# Reshaping a minibinder for a MarR family regulator

The target, a MarR family DNA-binding transcriptional regulator from Burkholderiales: MTSSTSSAASPVCTCFMVRSLSRKISQLYDDTLAPSGLRGTQFSLLVQARNAPDGPPTVSALAEQLHTDRTTMTRNLRTLQQAGFIDLVPGADARSRCVVVTPEGRARIREAAALWRQAQLRVRELCGSEQIGALESLVLGMLPVLETATQESAE

The starting minibinder, 92 residues long: GEPPLTPEERERLKRRAYYLFTKHMGSYFAIVDPDEIDEDVFRRLRDEALAQAPGERRPELEEFLVLFLRGIVRDDDAALRELYRRLVALEQ

A model of the two together, with the target as the first chain:
Amino acid sequence: MTSSTSSAASPVCTCFMVRSLSRKISQLYDDTLAPSGLRGTQFSLLVQARNAPDGPPTVSALAEQLHTDRTTMTRNLRTLQQAGFIDLVPGADARSRCVVVTPEGRARIREAAALWRQAQLRVRELCGSEQIGALESLVLGMLPVLETATQESAE
Amino acid sequence: GEPPLTPEERERLKRRAYYLFTKHMGSYFAIVDPDEIDEDVFRRLRDEALAQAPGERRPELEEFLVLFLRGIVRDDDAALRELYRRLVALEQ
Repeated sequence: MTSSTSSAASPVCTCFMVRSLSRKISQLYDDTLAPSGLRGTQFSLLVQARNAPDGPPTVSALAEQLHTDRTTMTRNLRTLQQAGFIDLVPGADARSRCVVVTPEGRARIREAAALWRQAQLRVRELCGSEQIGALESLVLGMLPVLETATQESAE
Repeated sequence: GEPPLTPEERERLKRRAYYLFTKHMGSYFAIVDPDEIDEDVFRRLRDEALAQAPGERRPELEEFLVLFLRGIVRDDDAALRELYRRLVALEQ
């Protein structure tokens, strides 16, 4: 009894559990967004860049806001630039570059928004609205704590 | 009470408040261009956000949505300042 009451096959670490869920949800969004020609991460990138409060964000600021390493961000930005959805322009610092969403990029966000809503509804249909809402609340609560702990360790 | 915002001050404060709102309230609002939100768009976004919010978060979300409507959509400067103040407090 006691040895067999654990969930699923064998215990797995928190990191594996979160990563596994992230992969499954990401696949659902990517599949739903496919008619727009955007992957879920590309859609998020465009939206975040368009919504930046103080004008076009730097590449570094955008990467930080999206919790993405620089190599991955650079690759994503290159793809979106080649598609005509962003421009990279010089920032205030001579070494920095800023991300400007083009009119074509803004139009693509508008086209993808309905598909994104469908993905939101689908995940709630499959997993339950209350459970998804609780998950989102937990993530919003945990991310700042982990960011603070990482910053304190790096000092 | 406080002095009216100039049009430029209002636009800047709206963009700051909108950004913080989408960051902290986990809002479906992020997918809509902030320059394109009118009352009809807001009502649809509000209804979607409330329908999908967990019950525990709904009262807080409703309070912020009232301030959003008044401050960002209807240009009530006092509501906009209050919205921003409360959102900044969440940054702590």

The target's site is mostly helical. It offers nonpolar surface at F43, V47, A113 and W116, arginines at 50, 106, 110, 117 and 124, and a loop bearing P53 and D54. The starting binder meets that loop with helix 1, the nonpolar patch with helix 2, and several arginines with acidic side chains.

All structures and binding outcomes here are predicted rather than measured. Each variant is built on the incumbent, the best design so far, and compared with it.

## R15K+Y28L

What follows from two smaller side chains, R15K+Y28L? The variant is a better predicted binder and becomes the incumbent. Binder K15 rests against target P53, which arginine only grazed, while L28 meets target W116 as tyrosine did, suggesting that a ring is unnecessary there. Binder P34 also gains contact with target N51.

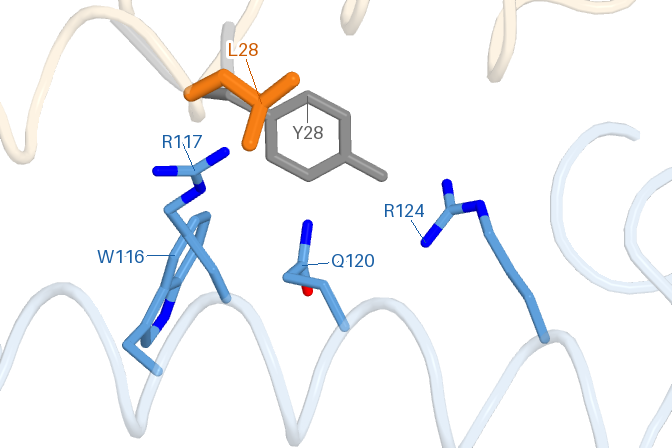
Y28L beside target W116, with the old side chain gray, the new one orange and target residues blue. In every panel, a dashed line is a polar contact in that particular model; the text follows the consensus of the predictions, so the two can differ.

## E36D+E48D

Does length matter when charge is preserved, as in E36D+E48D? This is a poorer predicted binder. The aspartates keep their respective salt bridges to target R110 and R117, but binder I31 loses target R117, and binder P34 loses N51. Shorter acids may hold their partners at the expense of nearby packing.

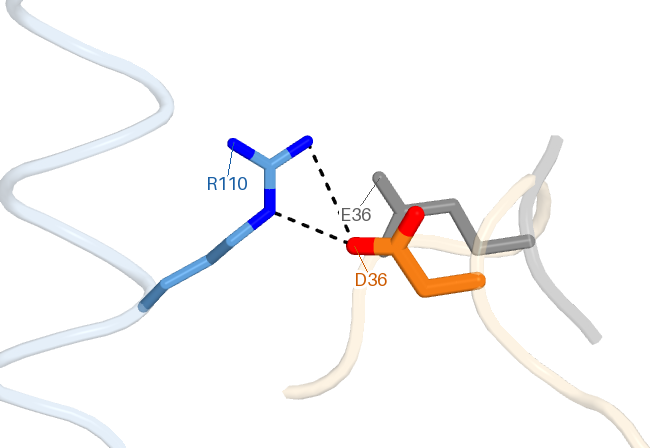
E36D beside target R110.

## R44E+G55H

How does R44E+G55H, a charge reversal plus a new ring, fare? It gives a better predicted binder, and both swaps carry forward. In helix 4, H55 makes a backbone hydrogen bond to target E130, where glycine had no lasting contact, although binder E56 now approaches that same acid. Position 44 engages nothing consistently with either residue.

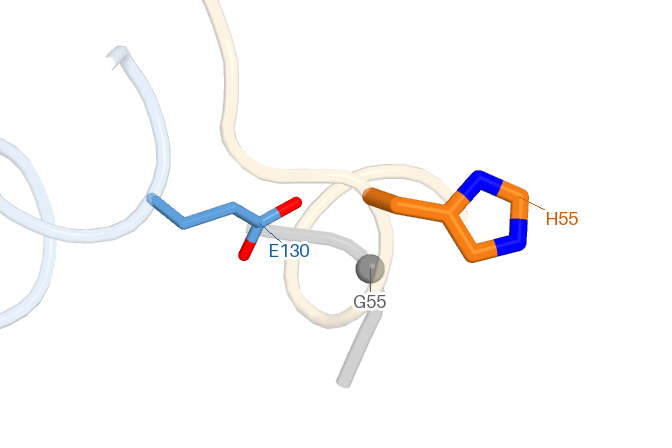
G55H beside target E130.

## A30I+R57M

What about more nonpolar surface, through A30I+R57M? The result is a poorer predicted binder. I30 keeps alanine's backbone hydrogen bonds to target R50 and N51 and adds packing against V47 and W116. M57 gives up only arginine's faint touch on target S137. These contacts do not readily explain the decline.

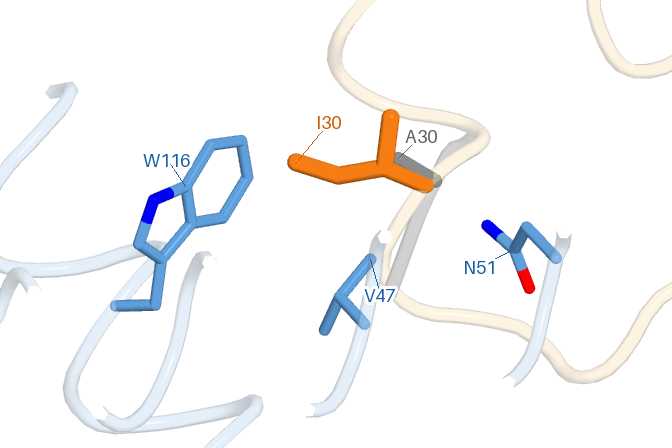
A30I among target V47, N51 and W116.

## K15T+R16K+Y19R+E36L

Where does K15T+R16K+Y19R+E36L lead? To a far poorer predicted binder, which cannot be placed reliably on the target. In the incumbent, all three helix 1 residues contact target P53, with R16 also pairing with target D54, Y19 bonding to target Q48, and loop residue E36 pairing with target R110. Disturbing them together plausibly removes too much support.

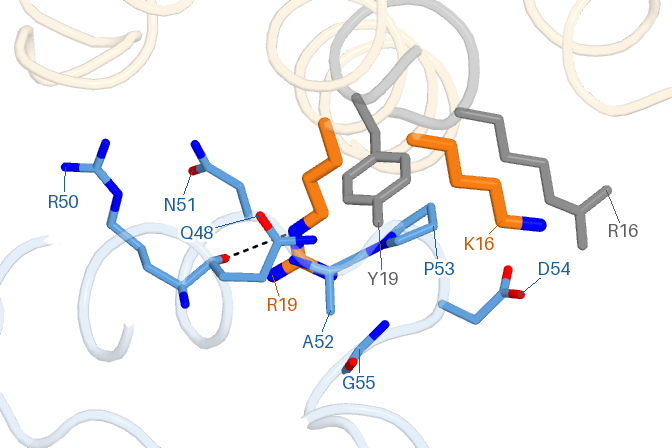
Y19R and R16K near target Q48, P53 and D54.

## Y19Q+H55Y

And if one tyrosine goes while another arrives, in Y19Q+H55Y? The variant is a poorer predicted binder. Q19 still touches target P53 but lacks the hydrogen bond to Q48, and Y55 loses histidine's link to target E130. Those losses may outweigh renewed packing between binder L28 and target W116.

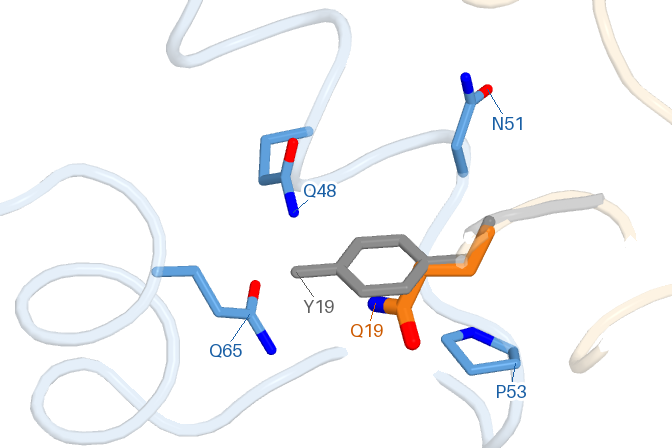
Y19Q with target Q48, N51, P53 and Q65.

## S27V+A30K+I31V+F64H

What does S27V+A30K+I31V+F64H, mostly in helix 2, do? It yields a better predicted binder, the new incumbent. V27 stays against target W116 while dropping serine's hydrogen bond to Q120. K30 keeps its backbone bonds and adds contact with target V47, presumably through lysine's hydrocarbon stem. V31 retains isoleucine's partners, and position 64 has none before or after.

Binder L28 now lies against target W116 and Q120, and binder L45 against target R117. The surfaces may fit more closely, though no single swap can take the credit.

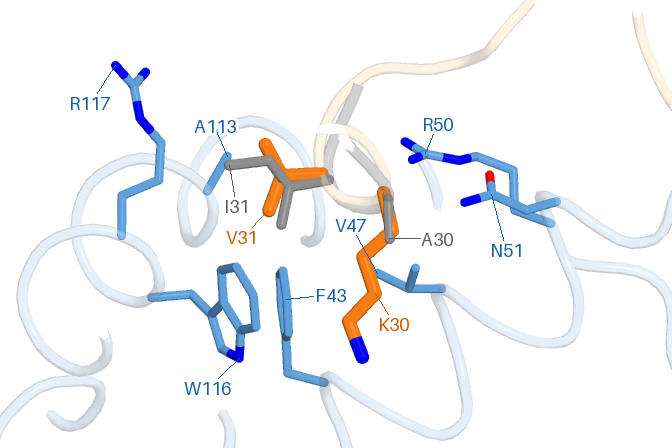
I31V and A30K among target F43, V47, R50, N51, A113, W116 and R117.

## E44W+Q52V+H55K+R57N

How do helices 3 and 4 take E44W+Q52V+H55K+R57N? The design is a far poorer predicted binder. W44 replaces the salt bridge that E44 by now makes to target R117 with packing. V52 keeps target R124 but loses L121 and S129, and K55 only brushes target E130. The incumbent's R57 has come to bond with target G133, E136 and S137, and the shorter, neutral asparagine holds none of them.

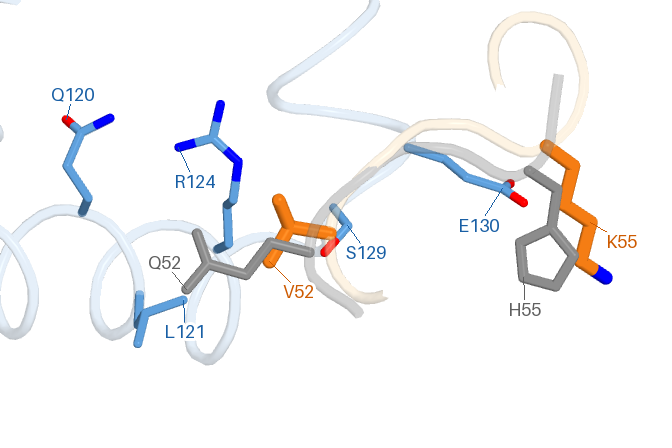
Q52V and H55K near target L121, R124, S129 and E130.

## R16Y+L45A+E48M+R57N

What happens with fewer charges, in R16Y+L45A+E48M+R57N? A far poorer predicted binder emerges. Y16 hydrogen-bonds to target D54 and M48 leans on target R117, each in place of a salt bridge. A45 loses leucine's contact with R117, and N57 loses arginine's partners. Neutral contacts appear to be weak replacements for these charge pairs.

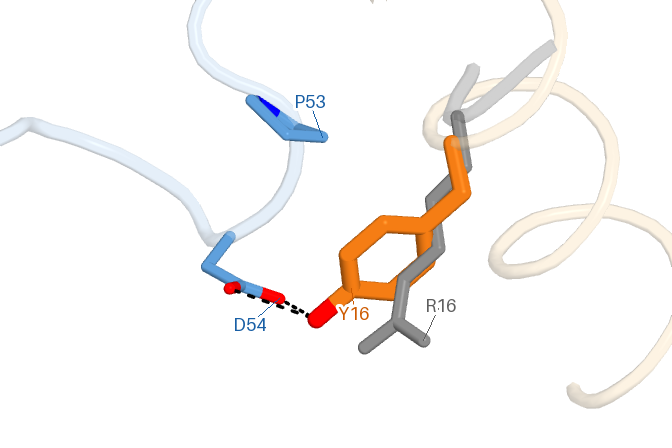
R16Y beside target P53 and D54.

## K30A+L45D+E48D+Q52N

Is K30A+L45D+E48D+Q52N a gain or a loss? It is a far poorer predicted binder. D45 trades packing for a salt bridge to target R117, but D48 loses its own bridge there. A30 gives up target V47 and the backbone bond to R50, while N52 no longer reaches target L121. Reduced reach may be the common problem.

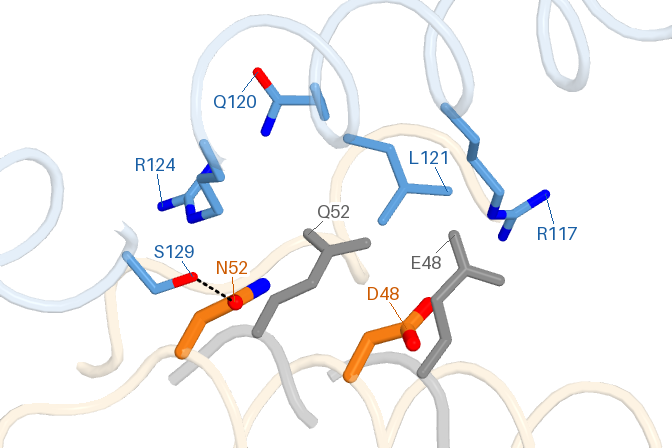
Q52N and E48D near target R117, L121, R124 and S129.

## Q52S+R57S

What do two serines, Q52S+R57S, produce? A far poorer predicted binder. S52 preserves the backbone hydrogen bond to target S129 but loses glutamine's packing against L121 and R124. S57 has no stable partner, and binder E56 sits near the like-charged target E130. Polarity alone seems insufficient at this pair of positions.

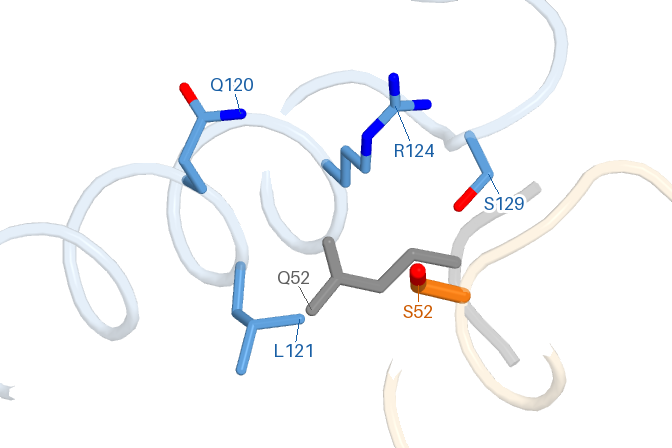
Q52S with target Q120, L121, R124 and S129.

## K15N+Q52S

Does the answer change with K15N+Q52S, which leaves binder R57 in place? This too is a far poorer predicted binder. N15 touches target P53 as lysine did, but S52 disengages entirely, and binder L45 loses target R117. Suspicion falls on the shared Q52S, although it is not tested alone.

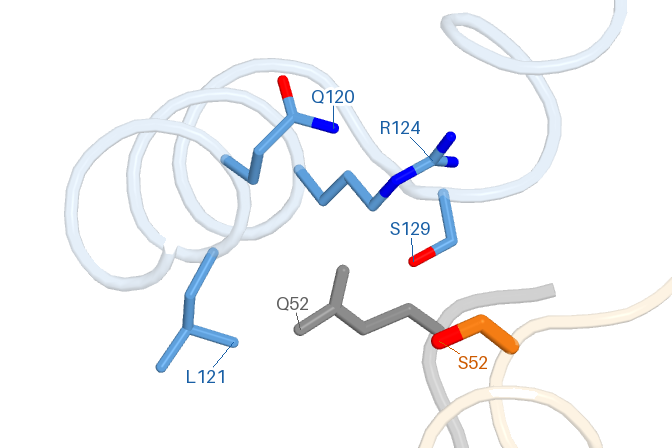
Q52S near target L121, R124 and S129.

## K15F+R16H+V27A+L45I

How does K15F+R16H+V27A+L45I compare? It is a poorer predicted binder than the incumbent. F15 and I45 maintain packing with target P53 and R117, respectively. H16 offers target D54 a hydrogen bond instead of a salt bridge, and A27 scarcely reaches target W116. Histidine's mostly neutral ring and alanine's small size could both contribute.

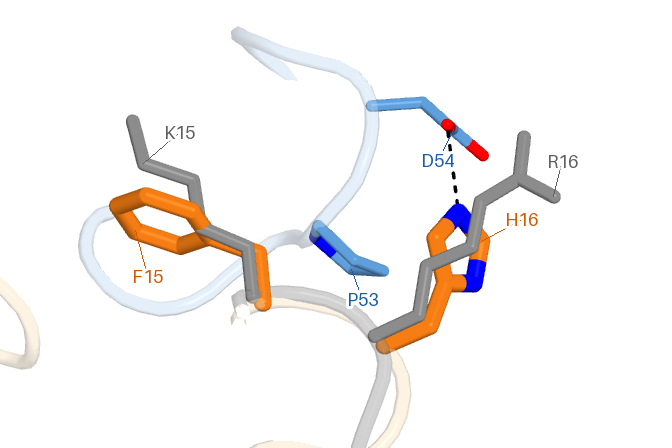
R16H and K15F beside target P53 and D54.

## L28Q+E44Y

What comes of a new amide and a new ring, L28Q+E44Y? The variant is a far poorer predicted binder, with no dependable bound arrangement. The incumbent's L28 covers target W116 and Q120, and its E44 pairs with target R117. Losing a nonpolar surface and a complementary charge together is a plausible cause.

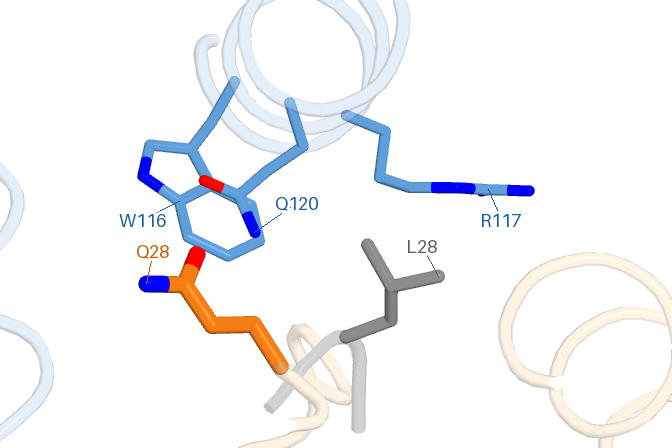
L28Q laid onto the incumbent's pose, near target W116, R117 and Q120.

## Q52Y+R57H

And what of two aromatic side chains, Q52Y+R57H? They make a far poorer predicted binder. Y52 packs against target Q120, L121 and R124 and hydrogen-bonds to Q120 and R124, but loses the backbone bond to S129. H57 holds none of arginine's partners, and binder P54 and H55 both release target E130. Local gains apparently cannot offset the loosening around helix 4.

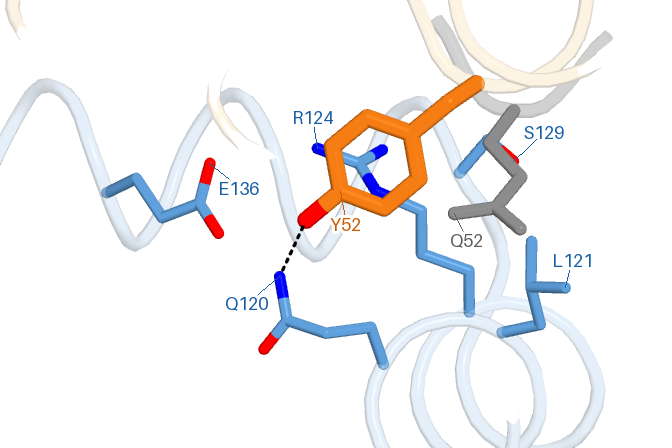
Q52Y with target Q120, L121, R124, S129 and E136.

## R15K+S27V+Y28L+A30K+I31V+R44E+G55H+F64H

The overall best design carries these swaps and is a far better predicted binder than the start, with a confidently modelled interface.

Its sequence: GEPPLTPEERERLKKRAYYLFTKHMGVLFKVVDPDEIDEDVFRELRDEALAQAPHERRPELEEHLVLFLRGIVRDDDAALRELYRRLVALEQ

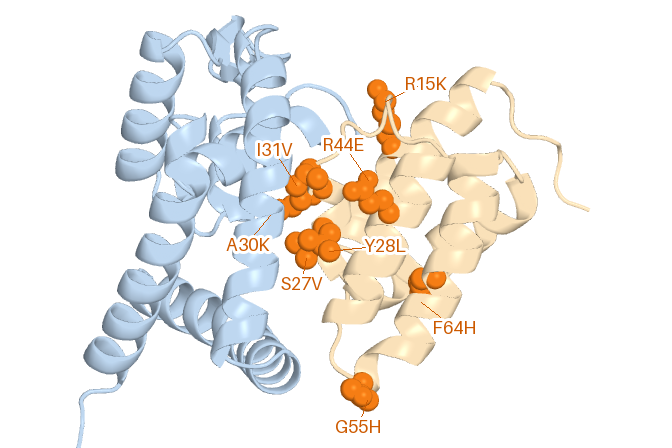
The final complex, with the target pale blue, the binder pale orange and changed side chains as orange spheres.

So what does this target want? Because every variant combines swaps, the preferences at individual positions are inferences.

At the target's nonpolar patch around W116, the predictions favor modest aliphatic side chains: binder V27, L28 and V31. Alongside them, binder K30 meets target V47, and positions 30 to 32 make backbone bonds to target R50. At the target's P53 loop, they favor binder K15 for packing, R16 for a positive charge opposite target D54, and Y19 for a hydrogen bond to target Q48.

Opposite target R117, they favor long acids at binder 44 and 48 with a nonpolar residue at 45, while the unvaried binder D33 pairs with target R106. Further along, they favor binder Q52 against target L121, R124 and S129, binder H55 at target E130, and the long, positive binder R57 at target E136.

The predictions argue against shortening the acids, neutralizing salt bridges, rewriting helix 1's contact face wholesale, or replacing binder Q52 or R57. An added contact at one position is no guarantee of a better predicted binder.